A tryptophan on a helix, with two arginines and a phenylalanine nearby, was the landmark of this site on the TNase-like domain-containing protein from Desulfurobacterium. The starting nanobody laid its CDR3 against that helix, its CDR1 on an aromatic patch and its CDR2 beside a cluster of glutamates.

Target sequence: MEGKIKTVRTIFKNGVFEPMENINLPEGSEAVVVFLEVPIFEKKPSWWDEVSGDENWKRALNRLVERIKEIVIPEELKLIDREGEREVIIILEGDETAFLRTLMEAGYHIYKTTGIFFPIQVISRKRLKRWQEFDREISRLIRDGISLL

Starting nanobody: DVQLVESGGGLVQAGGSLRLSCAASGFTFFVYHMYWGRQAPGKGREWVSGIRNFGNRKAYASSVKGRFTISRDNAKNTLYLQMNNLKPEDTALYYCVKSFYWFINPELFDEELNYWGQGTQVTVSS

Co-folded model of the target and the binder:
Amino acid sequence: MEGKIKTVRTIFKNGVFEPMENINLPEGSEAVVVFLEVPIFEKKPSWWDEVSGDENWKRALNRLVERIKEIVIPEELKLIDREGEREVIIILEGDETAFLRTLMEAGYHIYKTTGIFFPIQVISRKRLKRWQEFDREISRLIRDGISLL
Amino acid sequence: DVQLVESGGGLVQAGGSLRLSCAASGFTFFVYHMYWGRQAPGKGREWVSGIRNFGNRKAYASSVKGRFTISRDNAKNTLYLQMNNLKPEDTALYYCVKSFYWFINPELFDEELNYWGQGTQVTVSS
Repeated sequence: MEGKIKTVRTIFKNGVFEPMENINLPEGSEAVVVFLEVPIFEKKPSWWDEVSGDENWKRALNRLVERIKEIVIPEELKLIDREGEREVIIILEGDETAFLRTLMEAGYHIYKTTGIFFPIQVISRKRLKRWQEFDREISRLIRDGISLL
Repeated sequence: DVQLVESGGGLVQAGGSLRLSCAASGFTFFVYHMYWGRQAPGKGREWVSGIRNFGNRKAYASSVKGRFTISRDNAKNTLYLQMNNLKPEDTALYYCVKSFYWFINPELFDEELNYWGQGTQVTVSS
């Protein structure tokens, strides 16, 4: 009996290969998936070489940056080093209240999927100016930070 | 809904110790910075201690430094304050505070976006 090999486009998602088209197979049907085991090449962001760190850490940071950009358009988005701890600062033109929870949770989502947690600070430009009156170093930290936009 | 429930307060003699706890729920605990604040009778609220979300940085008001130790257990969603060598001036209602902000300057402690618990009373007798 001659069998036919059929190919179906799939997308790898949530640990499984999902068909991108309808498949009509009996329940319990078996198939073999053949794929090349190669690194996923993503377009490197403009800041990639400026930021130190291992590639997994930098890939996790990029995923966080892309997630943030899906939620808001930040006025500034920077990686700063505060006393040996790197953190992501998201500076918004308008009031940050509506975005605080969602943006803070974005870091948690990255942590759940990668094991790498990025401290996040979300702040409006107006509130940041008030902070700068009481913290003389924050202006320097932001100025010297690496833009992630 | 966010809930912060403080416990562990009580009456203690000067020189004694107490350990305060704050059970947190309704939010992803380790994402946020946590603080202890207090309010003595007839006075405004004041900052006591703070701890970053990973527990890797701690800060203390000068009046409690060396006597109080803040800690957090992110697996149990609990904030702690170990208070040693208590003095009558430590008598206050102690509050657990959740914050979106890690602030270096105590003047920013009363930011309206911070969430405060109901408090637990600490009374230090002479």

Nothing here was measured: structures and binding outcomes alike were computed. Nanobody numbering is sequential along the chain, and all substitutions were in the binder.

## Variant 1

V31I+F54R changed a valine resting on target M104 and Y108 and a phenylalanine lying against target F117. The variant was predicted to bind more strongly than the starting design and became the running best. I31 also reached target E105, while R54 kept the F117 contact and formed a salt bridge with target E85. Fuller packing or charge pairing could each explain the gain.

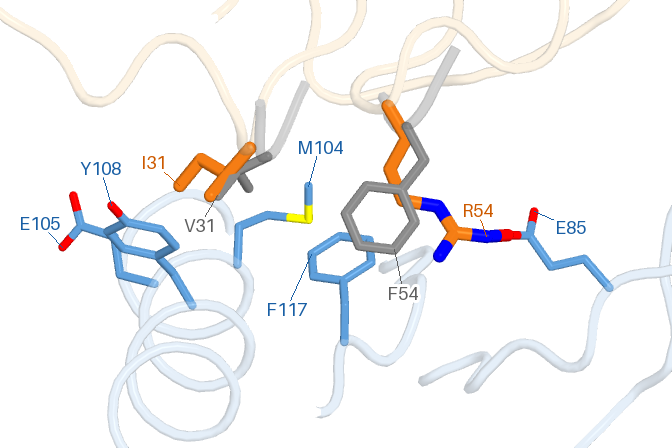
V31I+F54R, with old side chains gray, new ones orange, and target E85, M104, E105, Y108 and F117 blue. These views use one predicted model apiece and draw its polar contacts as dashes; the text counts only contacts that most of the models share.

## Variant 2

I31R+F103G+L108A+D110R put a charge where I31 met target M104, E105 and Y108, and cut back F103 and L108, both touching target W131. D110 had no steady partner. The set appeared highly detrimental to predicted binding. No reliable pose emerged, so disrupted hydrophobic packing was only a plausible cause.

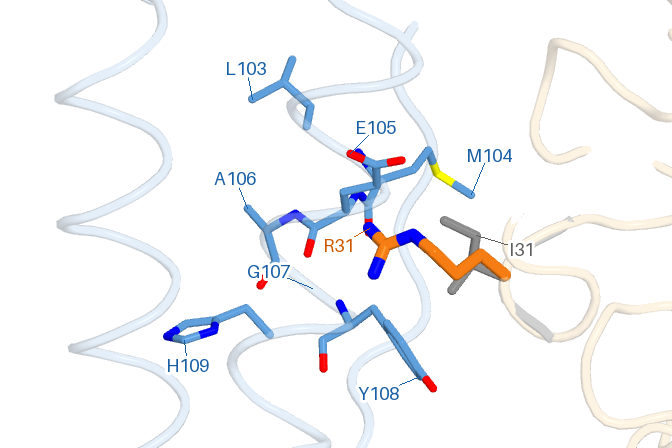
I31R, laid onto the earlier design's pose, near target M104, E105 and Y108.

## Variant 3

W102F+N105Y replaced a tryptophan hydrogen-bonded to target E83 and, through its own backbone, to R82 and Q121. N105 had bonded to the backbone of target F134. Modelled affinity went down sharply. F102 merely grazed target Q121, and Y105 rested on target D135. The lost hydrogen bonds had probably held CDR3 in place.

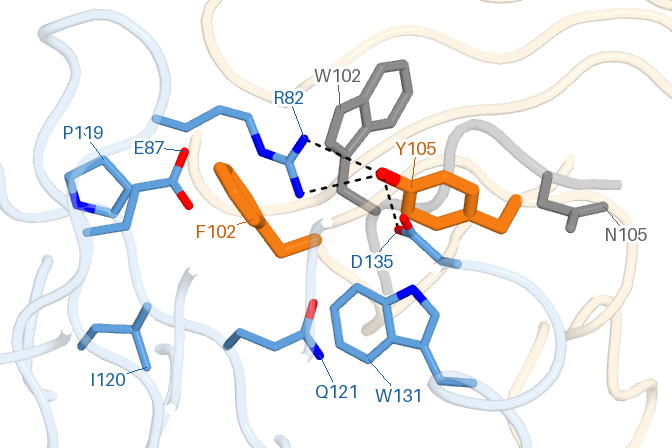
W102F+N105Y near target R82, Q121, W131 and D135.

## Variant 4

I104S+L113N made two residues polar: I104 had brushed target E83, and L113 had leaned on target T97 and R127. The result was a predicted affinity gain, and both substitutions were carried forward. S104 made no steady contact, but N113 hydrogen-bonded to target T97 and touched target L100, and binder Y101 gained a bond to target R127. An amide may have suited this polar edge, though neither change was tested alone.

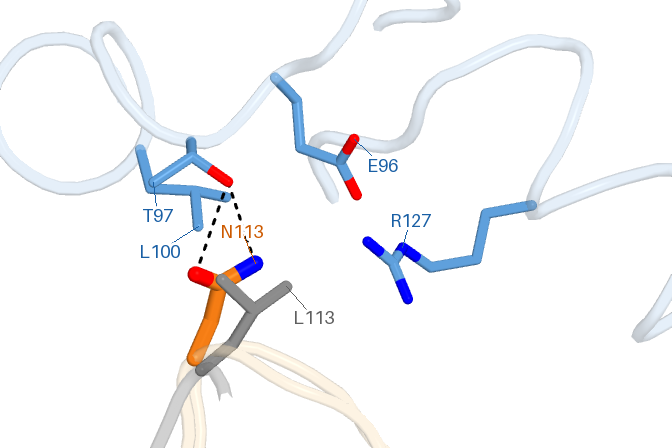
L113N near target E96, T97, L100 and R127.

## Variant 5

N53P+R54G altered two residues touching target F117, with R54 also paired to target E85. The variant was expected to bind about as strongly as the running best and was not kept. P53 stayed on F117, while G54 lost contact and binder N56 lost its bond to E85. Those links to E85 seemed dispensable here, unless the proline compensated.

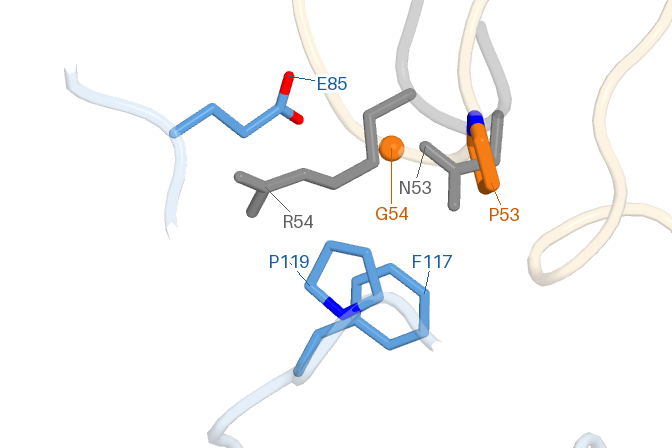
N53P+R54G near target E85, F117 and P119.

## Variant 6

N53M+F100V+Y101G+N105D removed F100 from target L100, R101 and M104, and Y101 from target E96, R127 and W131. The asparagines had contacted target F117 and F134, respectively. The combination looked severely damaging to computed binding. The complex could not be placed confidently; losing adjacent aromatic rings was a likely but unisolated cause.

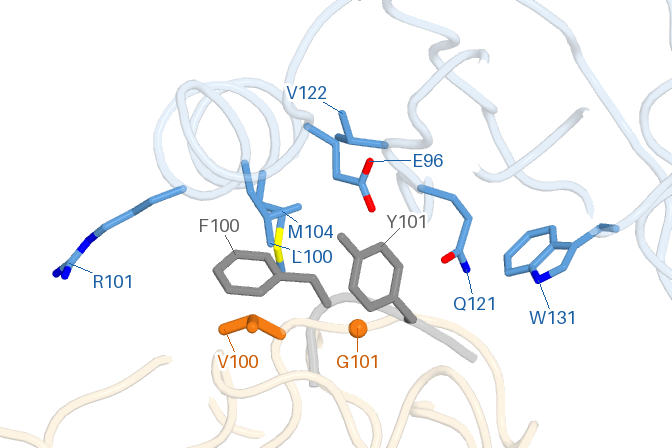
F100V+Y101G near target E96, L100, R101, M104 and W131.

## Variant 7

T28I+F30L+F100D+N113V changed two CDR1 residues on target Y108, the ring on target L100, R101 and M104, and the amide bonded to target T97. Predicted affinity held roughly steady, and the running best stood. I28 added target E105 and L30 kept its predecessor's contacts. D100 retained target L100 and a backbone bond to Q121, while V113 disengaged. Gains in CDR1 may have offset losses in CDR3.

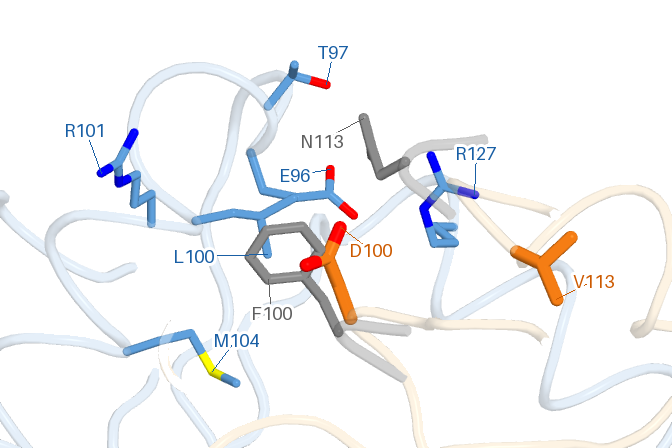
F100D+N113V near target T97, L100, R101 and M104.

## Variant 8

T28N+F103Y+L108V+E112G involved T28 on target Y108, F103 and L108 on target W131, and E112, salt-bridged to target R127. Computed affinity was near parity, and nothing was carried forward. N28 and Y103 kept those contacts, V108 touched only target F134, and the salt bridge vanished. It was perhaps redundant, with binder E111 available to pair with R127.

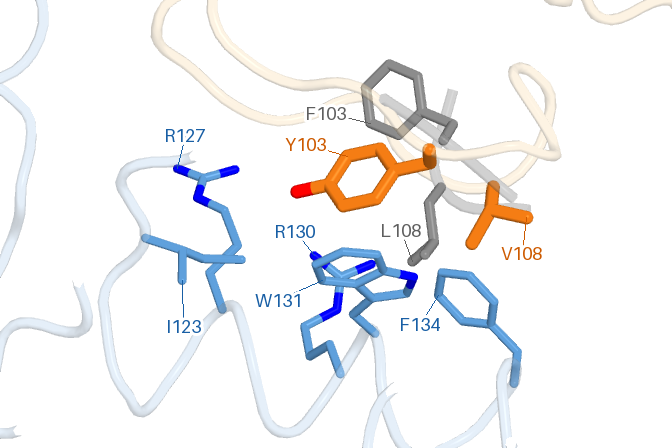
F103Y+L108V near target R130, W131 and F134.

## Variant 9

N53R+F103Y+E107T+L108Y replaced N53, on target F117, and three residues covering target W131 and F134. The variant was predicted to bind far less strongly than the running best. R53 formed salt bridges with target E85 and E87, but Y103, T107 and Y108 of the binder all lost steady contact. New charge pairs apparently could not make up for releasing the helix.

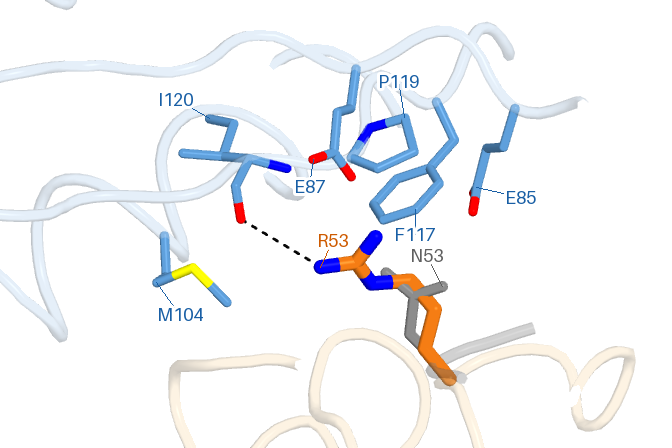
N53R near target E85, E87, F117, P119 and I120.

## Variant 10

T28Y+Y101H enlarged the threonine on target Y108 and replaced the tyrosine hydrogen-bonded to target E96 and R127. The pair appeared strongly detrimental to modelled binding. Y28 added target E105; H101 kept target W131 but bonded to Q121 instead. Histidine was probably too short to stand in for the tyrosine hydroxyl.

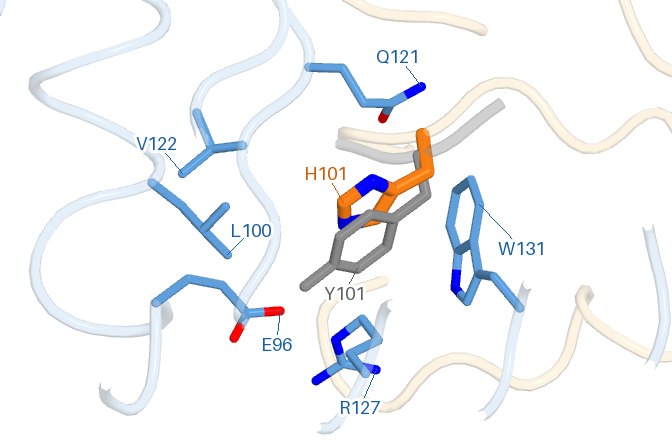
Y101H near target E96, Q121, R127 and W131.

## Variant 11

Y101R+F103Y changed that same bridging tyrosine and the phenylalanine on target W131. Expected affinity fell steeply. R101 formed a salt bridge with target E96 but brought its positive charge close to target R127. Since Y103 kept its contact and had been tolerated in variant 8, the arginine was the likelier cause.

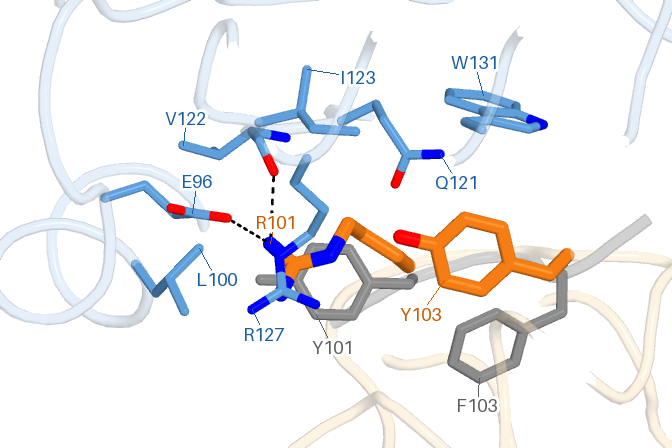
Y101R+F103Y near target E96, R127 and W131.

## Variant 12

W102F+L108I exchanged the tryptophan engaging target R82, E83 and Q121, and the leucine on target W131 and F134. A large predicted affinity loss followed. F102 kept only its backbone bond to Q121, and I108 lost F134. Together with variant 3, this suggested that the indole's bulk and hydrogen-bond donor mattered, although W102F was never tried alone.

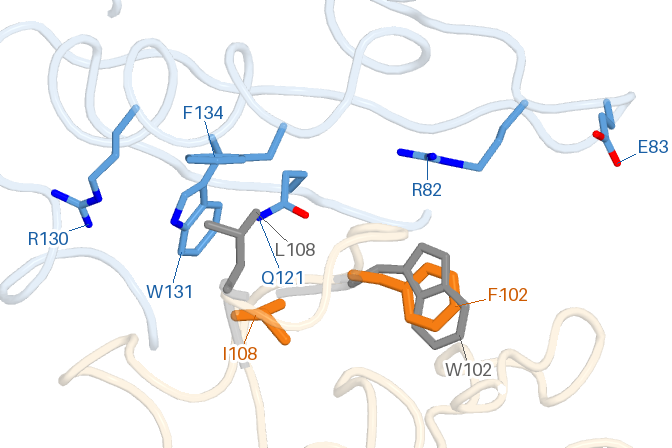
W102F+L108I near target R82, E83, Q121, W131 and F134.

## Variant 13

T28I+F30L+N53P+F100Y changed three residues on the patch of target Y108, Y111 and F117, plus the ring on target L100, R101 and M104. The variant was computed to bind more strongly than the running best and replaced it. I28 added target E105, L30 gave up F117, and P53 and Y100 preserved the earlier contacts. Binder R54 lost its salt bridge. The contacts explained little; extra packing or a loop stiffened by proline may have helped.

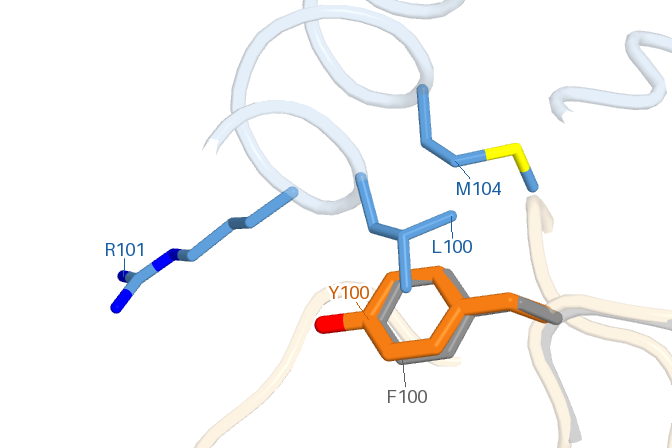
F100Y near target L100, R101 and M104.

## Variant 14

N56G+Y101F removed the amide bonded to target E85 and the hydroxyl of the tyrosine bonded to target E96 and R127. This appeared detrimental to predicted binding. G56 scarcely reached E85, and F101 stayed packed but made no hydrogen bonds. Either polar loss could have been responsible.

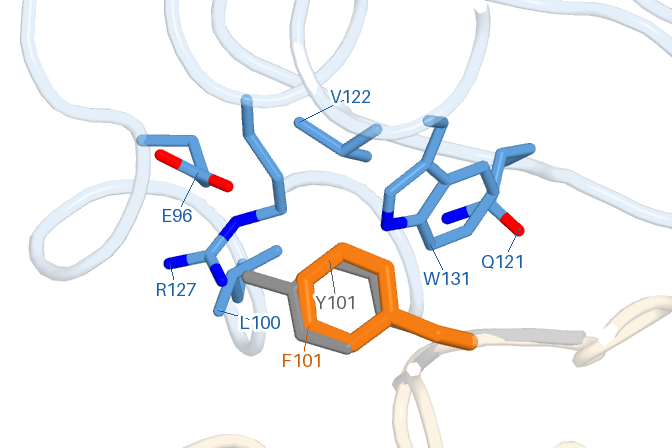
Y101F near target E96, L100, R127 and W131.

## Variant 15

R54G+E111D shortened the arginine on target F117 and the glutamate paired with target R127 and R130. Modelled affinity went down. G54 lost contact, binder N56 let go of target E85, and D111 reached only R127. As R54G had been tolerated in variant 5, albeit in another background, the shorter acid was the stronger suspect.

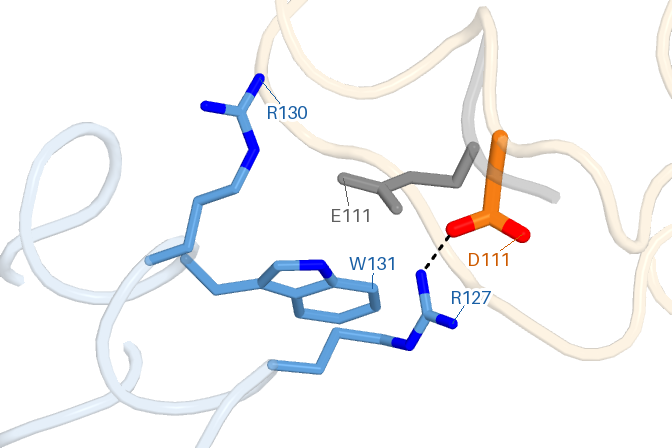
E111D near target R127, R130 and W131.

## Variant 16

Y100N+F103L removed one ring from target L100, R101 and M104 and another from target W131. The outcome was a loss in predicted affinity. N100 no longer reached target R101 or M104, and L103 had no steady partner. Thinner packing probably contributed, as may the lost bond between binder Y101 and target R127.

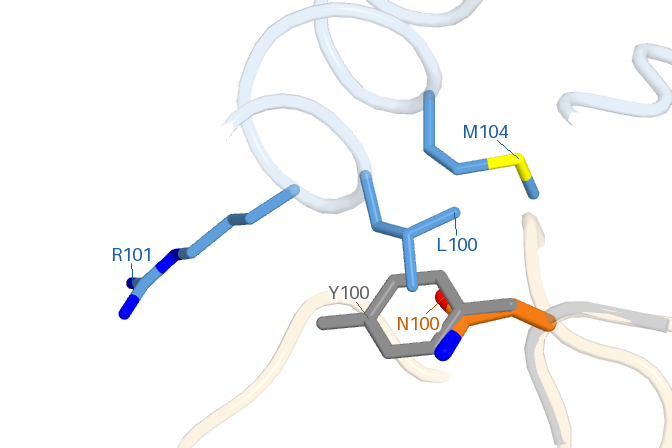
Y100N near target L100, R101 and M104.

## Variant 17

Y100K+E107V replaced the same tyrosine, whose backbone bonded to target Q121, and the glutamate resting on target F134. The variant was expected to bind much less strongly than the running best. V107 kept its contact. K100 paired with target E96, but sat near target R127 and lost the Q121 bond. As in variant 11, a cation seemed unable to approach E96 without meeting R127.

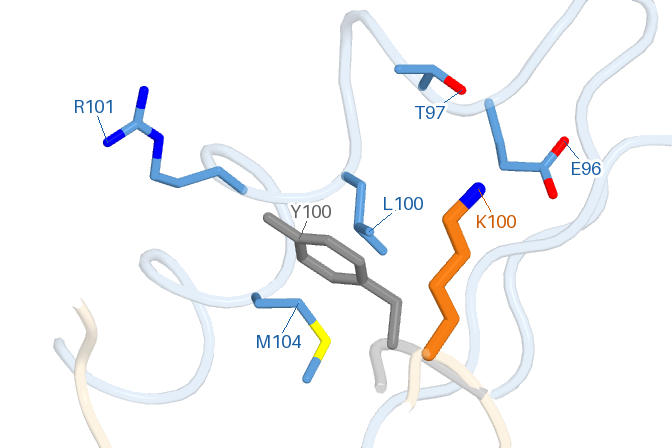
Y100K near target E96, L100, R101 and M104.

## The overall best

Variant 13 was the best design, with a confidently modelled interface and far better predicted binding than the start. It carried T28I+F30L+V31I+N53P+F54R+F100Y+I104S+L113N.

Final sequence: DVQLVESGGGLVQAGGSLRLSCAASGFIFLIYHMYWGRQAPGKGREWVSGIRPRGNRKAYASSVKGRFTISRDNAKNTLYLQMNNLKPEDTALYYCVKSYYWFSNPELFDEENNYWGQGTQVTVSS

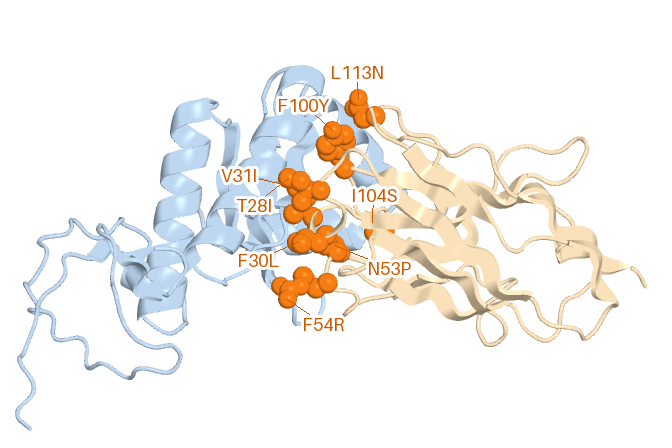
The final complex, with the target pale blue, the binder pale orange and side chains that differ from the start as orange spheres.

## What the target wants

The predictions favored an aromatic CDR3 core with well-placed polar groups: binder Y101 bridging target E96 and R127, and W102 beside target R82 and Q121. At binder position 100 they favored tyrosine or phenylalanine over target L100, R101 and M104, though aspartate was tolerated in one combination. Around that core, they favored hydrophobic residues at 103 and 108 against target W131, N105 on the backbone of target F134, a glutamate at 111 spanning target R127 and R130, and small polar residues at 104 and 113.

Elsewhere, the best model placed aliphatic residues at binder 28, 30 and 31 around target Y108, and proline at 53 on target F117. Binder R52 and R57, never varied, faced the target's glutamates. The predictions argued against positive charge at binder 100 or 101, smaller rings at 101 or 102, and trading contact with the target's W131 helix for new salt bridges. Because every variant combined substitutions, each of these preferences remains an inference.